Editing an antibody Fv against a DUF2190 domain-containing protein

The target is a DUF2190 domain-containing protein from Actinomycetes.

Target sequence: MSNPTFSLGELTRKAGKPVEKFRLVKETEGKIEHAGAEDFPFGVITEAAAPQTGPEDNVLAHGLPEIVRVGTTQRVVNIATDDVITAGAVVYAAADGKVSDQGSIKVGIADRAVKNGLVRVHLFHPSIFAPTAGSPAPTPAEN

Starting Fv, with VH and VL each numbered sequentially from its first residue: VH: EVQLVESGGGLVKPGGSLKLSCAASGFTVISYEMSWVRQTPEKRLEWVAMIYGKRGATYYPDSVKGRFTISRDNAKNTLYLQMSSLRSEDTAMYYCARGSIGIPFAYWGQGTLVTVSA VL: DIQMTQSPASQSASLGESVTITCLASQTIEKDLAWYQQKPGKSPQLLIYAASNLADGVPSRFSGSGSGTKFSFKISSLQAEDFVSYYCQQDYTQSDTFGGGTKLEIK

Predicted structure:
């Protein structure tokens, strides 16, 4: 069998903790949880998931699957925020898998202003990898 | 249980002012997009104000900009609409509404009637 | 502002029939369209968001479709309680705008 080509940029992962839709996630030991403000995210989810905590877990009592698709490539996606974010703003990682108009870890560029608690983001837009003062050399994806 | 209860409507003369209140329960107003929407006697629905975010950013249509001010008191969990320079076309039932994540105007109050006439 | 043109303004139908209400946007709003029901003397209630998603507790006889500038709302198998008013609303911009409404009347 030939080496597969990953053209969709989505991977599946087990939830290591309860995760909510429209959140940035990080990967810890092959499982995902919400990314924090100091994490460069592994990707984004659009469906909720939670771990099964034991063989007696009842999926109906949880209502959530254990496995979720994670978007890991550049994409336009809605992400939860507690902040006012305007179109064109640099978007940063925030607590609990959310995003903010302020922070230390750039994650994308807002496509439009926040509406209904969601901001549409060009996630992993190449401009977030541009060098800054005291930063390492540019990444391979910089043009 | 999410509840929204408007109050403060009444009869006012053109050029007058009125302040509406919306008491919220079952959630905190600071955490949600909060709006005022009015329904005219002709049954048309019109959005008139919105407030969102920790800093309380506000948005208005041109028809009321400069005359209406939305605000909130987070300690009282209450939304307000200060209306000034009222005109007869401002006569309407005024609703308080809350959005949800990705969902506009998911919850509405019962409304409070404002009548502007000589 | 984005104008929403809702048609028809009034519609008559019988119990058990199906009806379709349309909304046209003056520019693309992608799928950012909601449908509301309003019973006499009550506030509007959300039925459909994002063009096609049923709100919690809404019967499956209600459905929505469309994208871009043309949107449809359908009620299948009309019940007596369905003969009330319906509104569309775009939430693509901060300047939310509503359609003019459709009053559904029993024949």
């Amino acid at each position: 069998m030939s080496n597969p080509t990953f053209s969709l940029g989505e991977l599946t992962r087990k939830a290591g903790k309860p995760v909510e839709k429209f959140r940035l996630v990080k990967e810890t030991e092959g499982k995902i949880e919400h990314a924090g403000a100091e994490d460069f995210p592994f990707g984004v989810i659009t469906e909720a998931a939670a771990p099964q905590t034991g063989p007696e877990d009842n999926v109906l009592a949880h209502g959530l699957p254990e496995i979720v698709r994670v978007g890991t490539t550049q994409r336009v996606v809605n992400i939860a925020t507690d902040d006012v974010i305007t179109a064109g703003a640099v978007v940063y990682a925030a607590a609990d898998g959310k995003v903010s108009d302020q922070g230390s870890i750039k994650v994308g560029i807002a496509d439009r202003a926040v509406k209904n608690g969601l901001v549409r983001v060009h996630l992993f837009h190449p401009s977030i990898f541009a060098p800054t003062a005291g930063s390492p050399a540019p990444t391979p994806a910089e043009n | 249980e999410v509840q929204l209860v408007e109050s403060g409507g009444g009869l006012v003369k053109p050029g007058g002012s009125l302040k509406l209140s919306c008491a919220a329960s079952g959630f905190t107003v600071i955490s949600y997009e909060m709006s005022w929407v009015r329904q005219t006697p002709e049954k048309r629905l019109e959005w008139v104000a919105m407030i969102y975010g920790k800093r309380g950013a506000t948005y208005y249509p041109d028809s009321v900009k400069g005359r209406f001010t939305i605000s909130r008191d987070n300690a009282k969990n209450t939304l307000y609409l200060q209306m000034s320079s009222l005109r007869s076309e401002d006569t309407a039932m005024y609703y308080c509404a809350r959005g949800s994540i990705g969902i506009p105007f998911a919850y509405w109050g019962q409304g409070t009637l404002v009548t502007v006439s000589a | 502002d984005i104008q929403m043109t809702q048609s028809p303004a009034s519609q008559s139908a019988s119990l058990g029939e199906s009806v379709t209400i349309t909304c046209l946007a003056s520019q693309t709003i992608e799928k950012d369209l909601a449908w509301y029901q309003q019973k006499p003397g009550k506030s509007p209630q959300l039925l459909i968001y994002a063009a096609s998603n049923l709100a919690d507790g809404v019967p499956s006889r209600f459905s929505g479709s469309g994208s871009g500038t043309k949107f449809s709302f359908k009620i299948s198998s009309l019940q007596a309680e369905d003969f009330v008013s319906y509104y569309c609303q775009q939430d693509y911009t901060q300047s939310d705008t509503f359609g003019g409404g459709t009053k559904l009347e029993i024949k």

All structures and outcomes here come from computational prediction, and none was measured in an experiment.

Trial 1. With VL D96E, the design was predicted to bind worse than the starting Fv, which remained the baseline. VL D96, in CDR-L3, had formed a salt bridge with target K115, whereas the glutamate variant could not be placed on the target with confidence. Glutamate keeps the negative charge but adds a methylene group, so the result suggests that the reach of the side chain mattered as well as its charge.

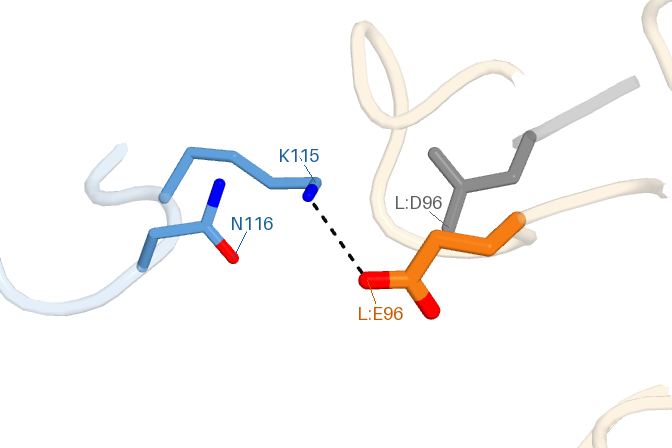
VL D96E beside target K115 and N116, with the old side chain in gray, the new one in orange and target residues in blue. The close-ups each come from a single predicted structure, whose polar contacts are dashed; the text follows the consensus of the predictions, so the two can differ.

Trial 2. The edit was VL Y92K, and predicted affinity fell. The tyrosine, also in CDR-L3, had rested against target R112, and no reliable binding arrangement emerged with lysine. An aromatic ring offers arginine a broad face to lie on. Lysine removes that face and brings a like charge close, either of which could explain the loss. The edit was dropped.

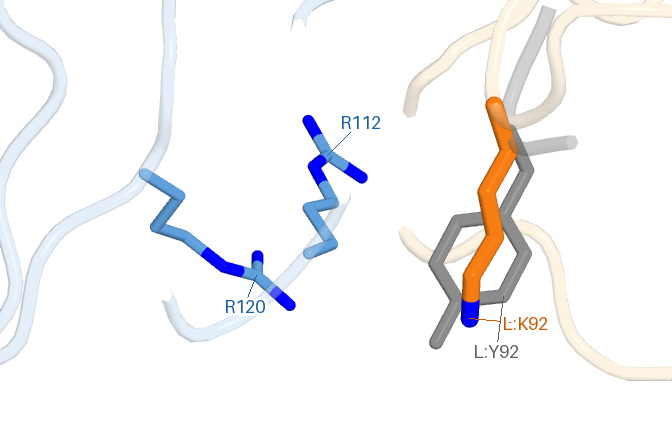
VL Y92K with target R112 and R120.

Trial 3. VL D96I came out far behind the baseline in the prediction and was discarded. Isoleucine cannot make the aspartate's salt bridge to target K115, and the placement of the Fv became uncertain. A branched hydrocarbon has nothing to offer a lysine's charged tip, which may be why this edit cost more than glutamate had.

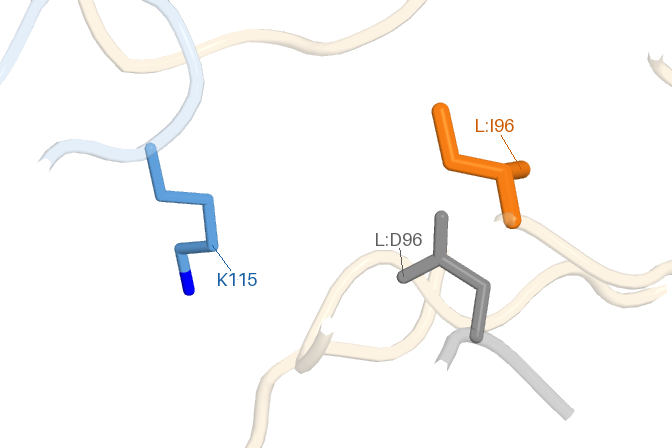
VL D96I with target K115.

Trial 4. VH Y52L and VL D96A were made together, and the modelled interface deteriorated sharply. VH Y52, in CDR-H2, had hydrogen-bonded to the backbone of target T81 and lain against target V114 and G117. Leucine lacks both its hydroxyl and its flat ring, while alanine at VL 96 cannot pair with target K115. The prediction gave no dependable complex, and neither edit was kept. Given the earlier VL 96 results, the alanine might have been enough to cause this, so the leucine's effect remained unknown.

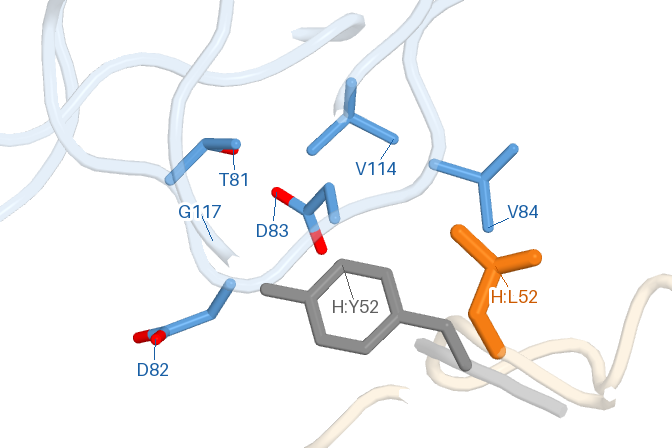
VH Y52L with target T81, D82, D83, V84, V114 and G117.

Trial 5. VL Q94N left predicted binding about the same. The glutamine in CDR-L3 had hydrogen-bonded to the backbone of target V114, and the asparagine did likewise. This contact apparently tolerated an amide on either length of side chain. With nothing gained, the baseline kept its glutamine.

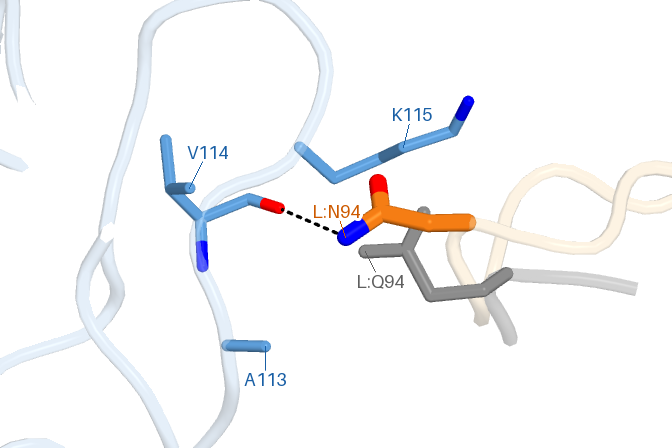
VL Q94N with target A113, V114 and K115.

Trial 6. With VH Y52F and VL D91Y together, the design was expected to be a stronger binder. The phenylalanine gave up the hydrogen bond to the backbone of target T81, but stayed against target V114 and G117 and added packing on target D82. In CDR-L3, VL D91 had hydrogen-bonded to target N116, whereas the tyrosine only grazed target K115 and N116. Elsewhere, VH E33 in CDR-H1 gained a hydrogen bond to target N116, and VH A57 lost its contact with target V84. Better seating of the ring or the change of partners around target N116 could have helped, but neither edit was tried alone, so neither can be credited. Both went into the new baseline.

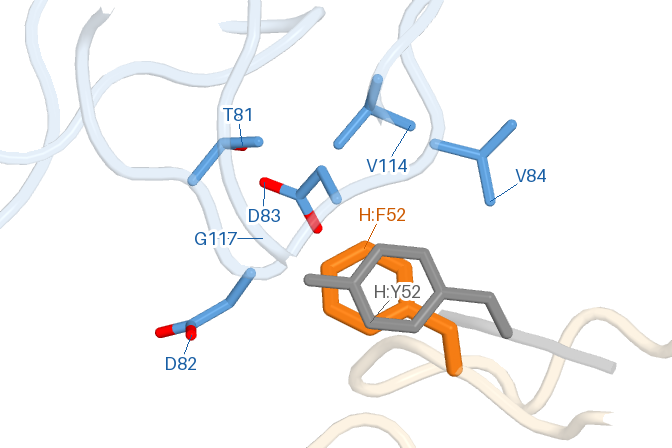
VH Y52F with target T81, D82, D83, V84, V114 and G117.

Trial 7. VH Y59W came next, and the modelled interface improved. The tyrosine in CDR-H2 had hardly reached target V84, while the tryptophan packed against it. The larger indole ring probably covered more of this hydrophobic side chain, which had lost its contact with VH A57 in the previous trial. The edit was carried forward alongside VH Y52F and VL D91Y.

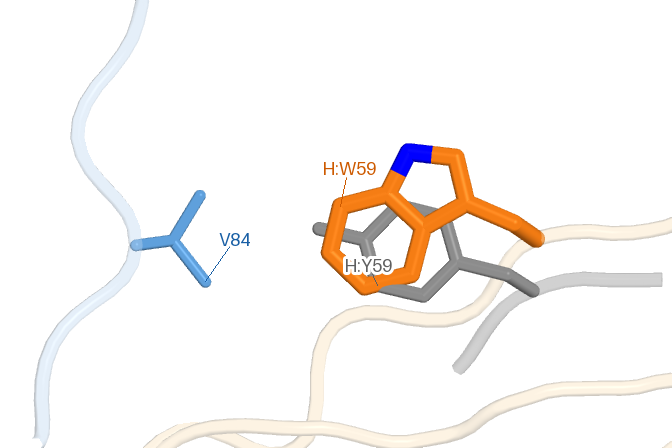
VH Y59W with target V84.

Trial 8. After VL D32P, predicted affinity fell steeply, and the baseline stayed as it was. The aspartate in CDR-L1 had made a salt bridge with target R112, and the proline variant had no trustworthy position on the target. Loss of the charge pair was the simplest explanation, although proline also restricts the backbone and might have disturbed the loop.

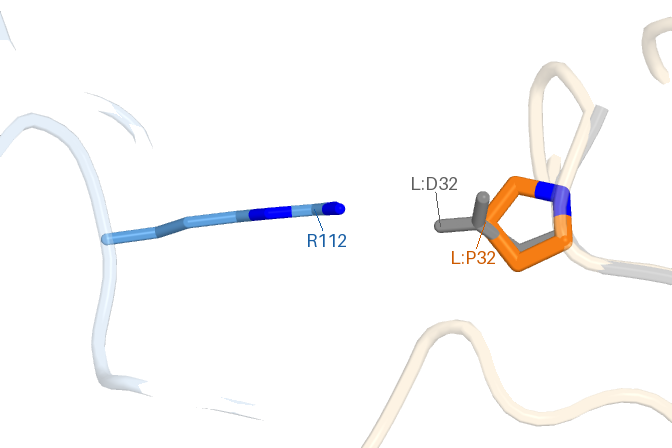
VL D32P with target R112, shown with the variant laid onto the earlier design's pose.

Trial 9. VH R55G came out roughly level with the baseline in the prediction. The arginine in CDR-H2 had formed a salt bridge with target D101, and the glycine made no consistent contact with the target. This charge pair therefore seemed to contribute little, perhaps because water competes well for the tip of a long, flexible side chain. A salt bridge in a model need not be an important one. The baseline retained the arginine.

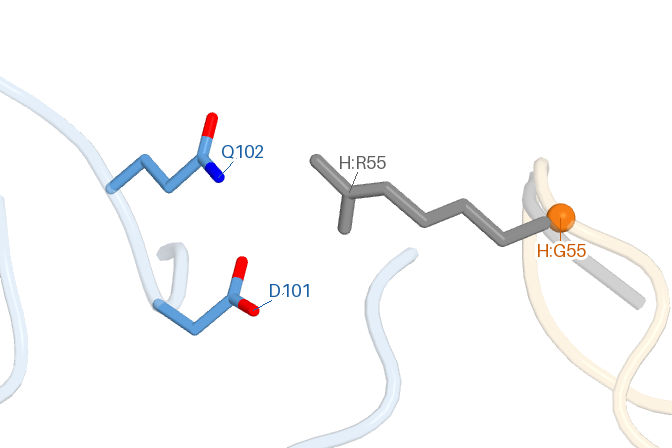
VH R55G with target D101 and Q102.

Trial 10. For VH S100N, predicted affinity was essentially unchanged. Serine and asparagine at this CDR-H3 position each made only glancing contact with target N116. The amide found no new partner there, which fitted the neutral result, and the edit was not adopted.

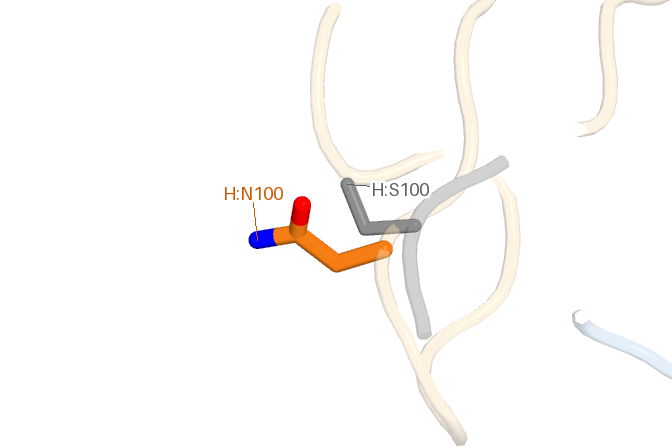
VH S100N, with no target residue close enough to be drawn.

Trial 11. The combination of VH G102Y and VL D96T was predicted to bind far worse. VH G102, in CDR-H3, had made a backbone-to-backbone hydrogen bond with target N116, and VL D96 had paired with target K115. The variant yielded no convincing complex. A tyrosine could crowd such a close backbone approach, but threonine also removed a charge that already looked important, so this trial could not show whether the glycine was required. Both edits were dropped.

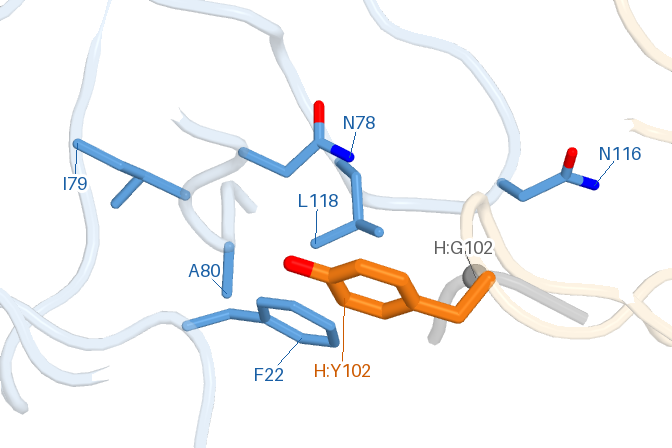
VH G102Y with target F22, N78, I79, A80, N116 and L118, shown with the variant laid onto the earlier design's pose.

Trial 12. VL D32W was expected to make a much weaker binder and was not kept. The salt bridge to target R112 disappeared, and the tryptophan merely brushed target N78 and L118. VH I101 in CDR-H3 traded its packing on target G117 for target A80, and VL Y91 settled against target N116, but these new contacts did not compensate. Since both proline and tryptophan had fared badly here, the likeliest common cause was the missing carboxylate opposite target R112.

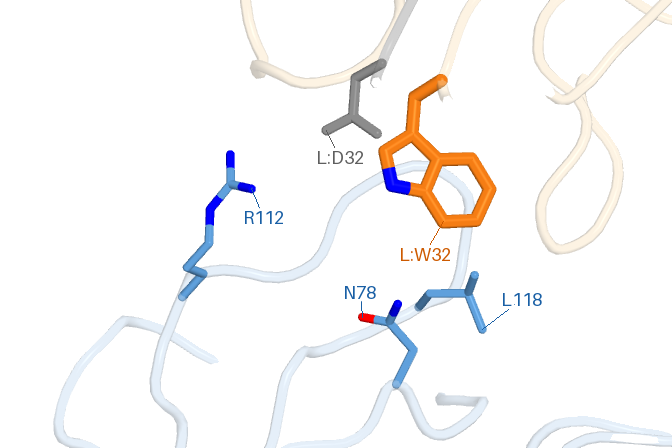
VL D32W with target N78, R112 and L118.

Trial 13. With VL D96Q, the modelled interface deteriorated greatly, leaving the baseline in place. The aspartate's salt bridge to target K115 gave way to an uncertain placement of the Fv. Glutamine is polar and shaped much like glutamate, but it is uncharged. Every neutral replacement at this position had accompanied a large loss, against a smaller one for glutamate on the starting Fv. That pattern suggested a need for negative charge, preferably on the shorter side chain.

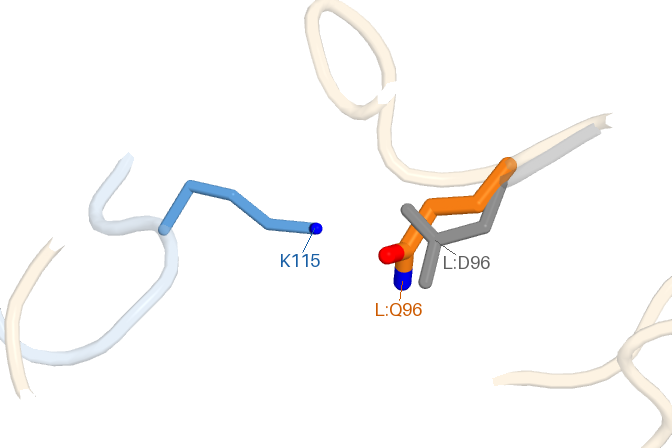
VL D96Q with target K115, shown with the variant laid onto the earlier design's pose.

Trial 14. VH G53P finished far behind in the prediction. The glycine in CDR-H2 had only just reached target D82, and the proline packed against it. However, neighbouring VH F52 shifted its packing from target D82 to V84, and VH E33 lost its hydrogen bonding to target N116, including the bond to its backbone. Proline cannot adopt many of the backbone angles open to glycine, so it may have altered how the loop sat, gaining a local contact at the expense of more useful ones. The glycine was retained.

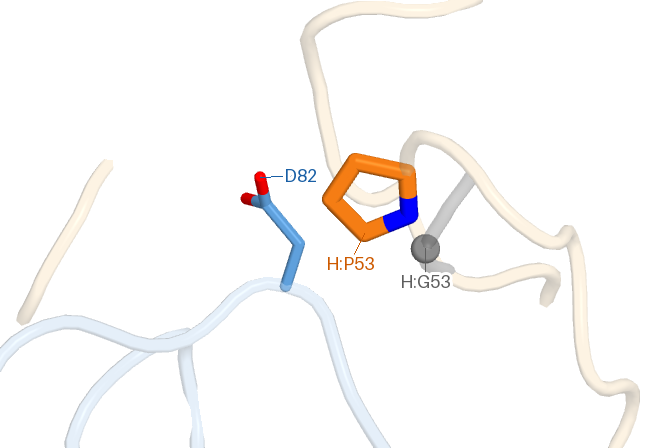
VH G53P with target D82, shown with the old binder laid onto the new pose.

Trial 15. The edit VH F52D brought a large fall in predicted affinity and was discarded. The phenylalanine had lain against target D82, V114 and G117, while the aspartate variant could not be positioned reliably. Aspartate removes the broad nonpolar surface and puts a negative charge near target D82 and D83, so lost packing and repulsion were both plausible causes.

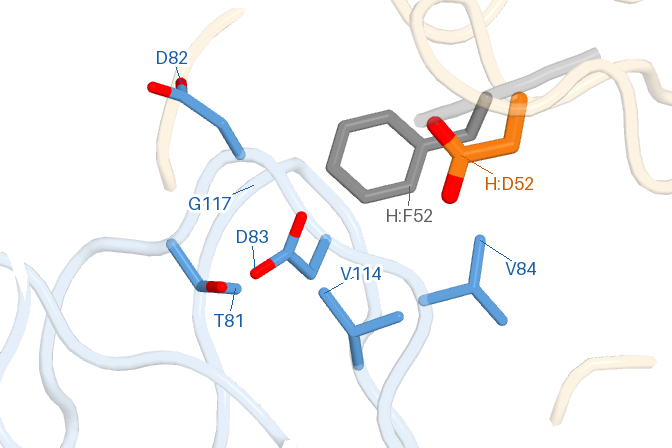
VH F52D with target T81, D82, D83, V84, V114 and G117.

Trial 16. With VH G99S, the design was predicted to bind better. The glycine in CDR-H3 had made no lasting contact with the target, whereas the serine packed against target N116. VH E33 exchanged a hydrogen bond to that asparagine for packing, while keeping its bond to the backbone, and VL Q94 lost packing on target K115. A small side chain may have filled spare room beside target N116 and steadied the loop. The edit joined the baseline.

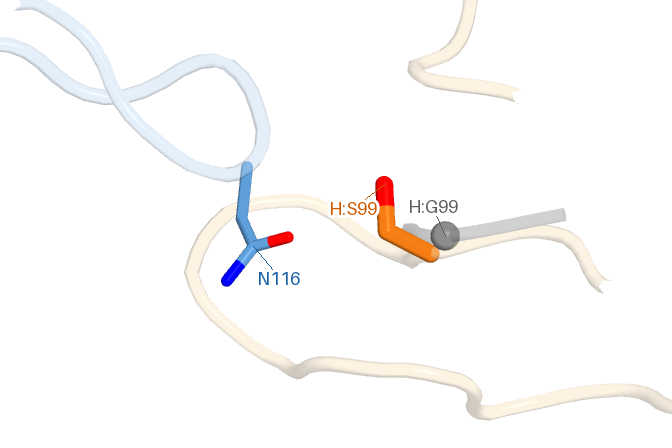
VH G99S with target N116.

The best design overall carried VH Y52F, VH Y59W, VH G99S and VL D91Y. It came out far ahead of the starting Fv in the prediction, although its modelled interface was only moderately confident.

Final sequence: VH: EVQLVESGGGLVKPGGSLKLSCAASGFTVISYEMSWVRQTPEKRLEWVAMIFGKRGATWYPDSVKGRFTISRDNAKNTLYLQMSSLRSEDTAMYYCARSSIGIPFAYWGQGTLVTVSA VL: DIQMTQSPASQSASLGESVTITCLASQTIEKDLAWYQQKPGKSPQLLIYAASNLADGVPSRFSGSGSGTKFSFKISSLQAEDFVSYYCQQYYTQSDTFGGGTKLEIK

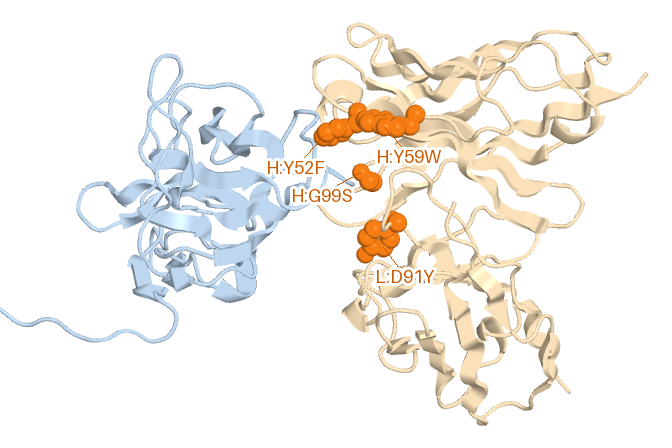
The whole final complex, with the target in pale blue, the binder in pale orange and the side chains that differ from the start as orange spheres.

Against this target, the predictions favored acidic side chains facing the basic residues of the R112 to G117 loop. The clearest cases were aspartate at VL 96 for target K115 and at VL 32 for target R112. In the final model, VH E33 also paired with target K115, and VL E30 with target R112 and R120, though neither was edited. Target N116 was met by small CDR-H3 residues, with VH S99 packing on it and VH G102 bonding to its backbone, while VH I101 rested on target L118.

The predictions also favored aromatic rings: VL Y92 against target R112, VH W59 over target V84, and VH F52 across target D82, D83, V114 and G117. Beside that last ring, VH K54 packed on target D82 and made a backbone hydrogen bond with it. There was some freedom at VL 94, VH 100 and VH 55, despite the latter's salt bridge to target D101. The changes to avoid, as far as these models showed, were neutralizing or lengthening VL D96, removing the carboxylate at VL 32, replacing the ring at VH 52 with aspartate or at VL 92 with lysine, and putting proline at VH 53.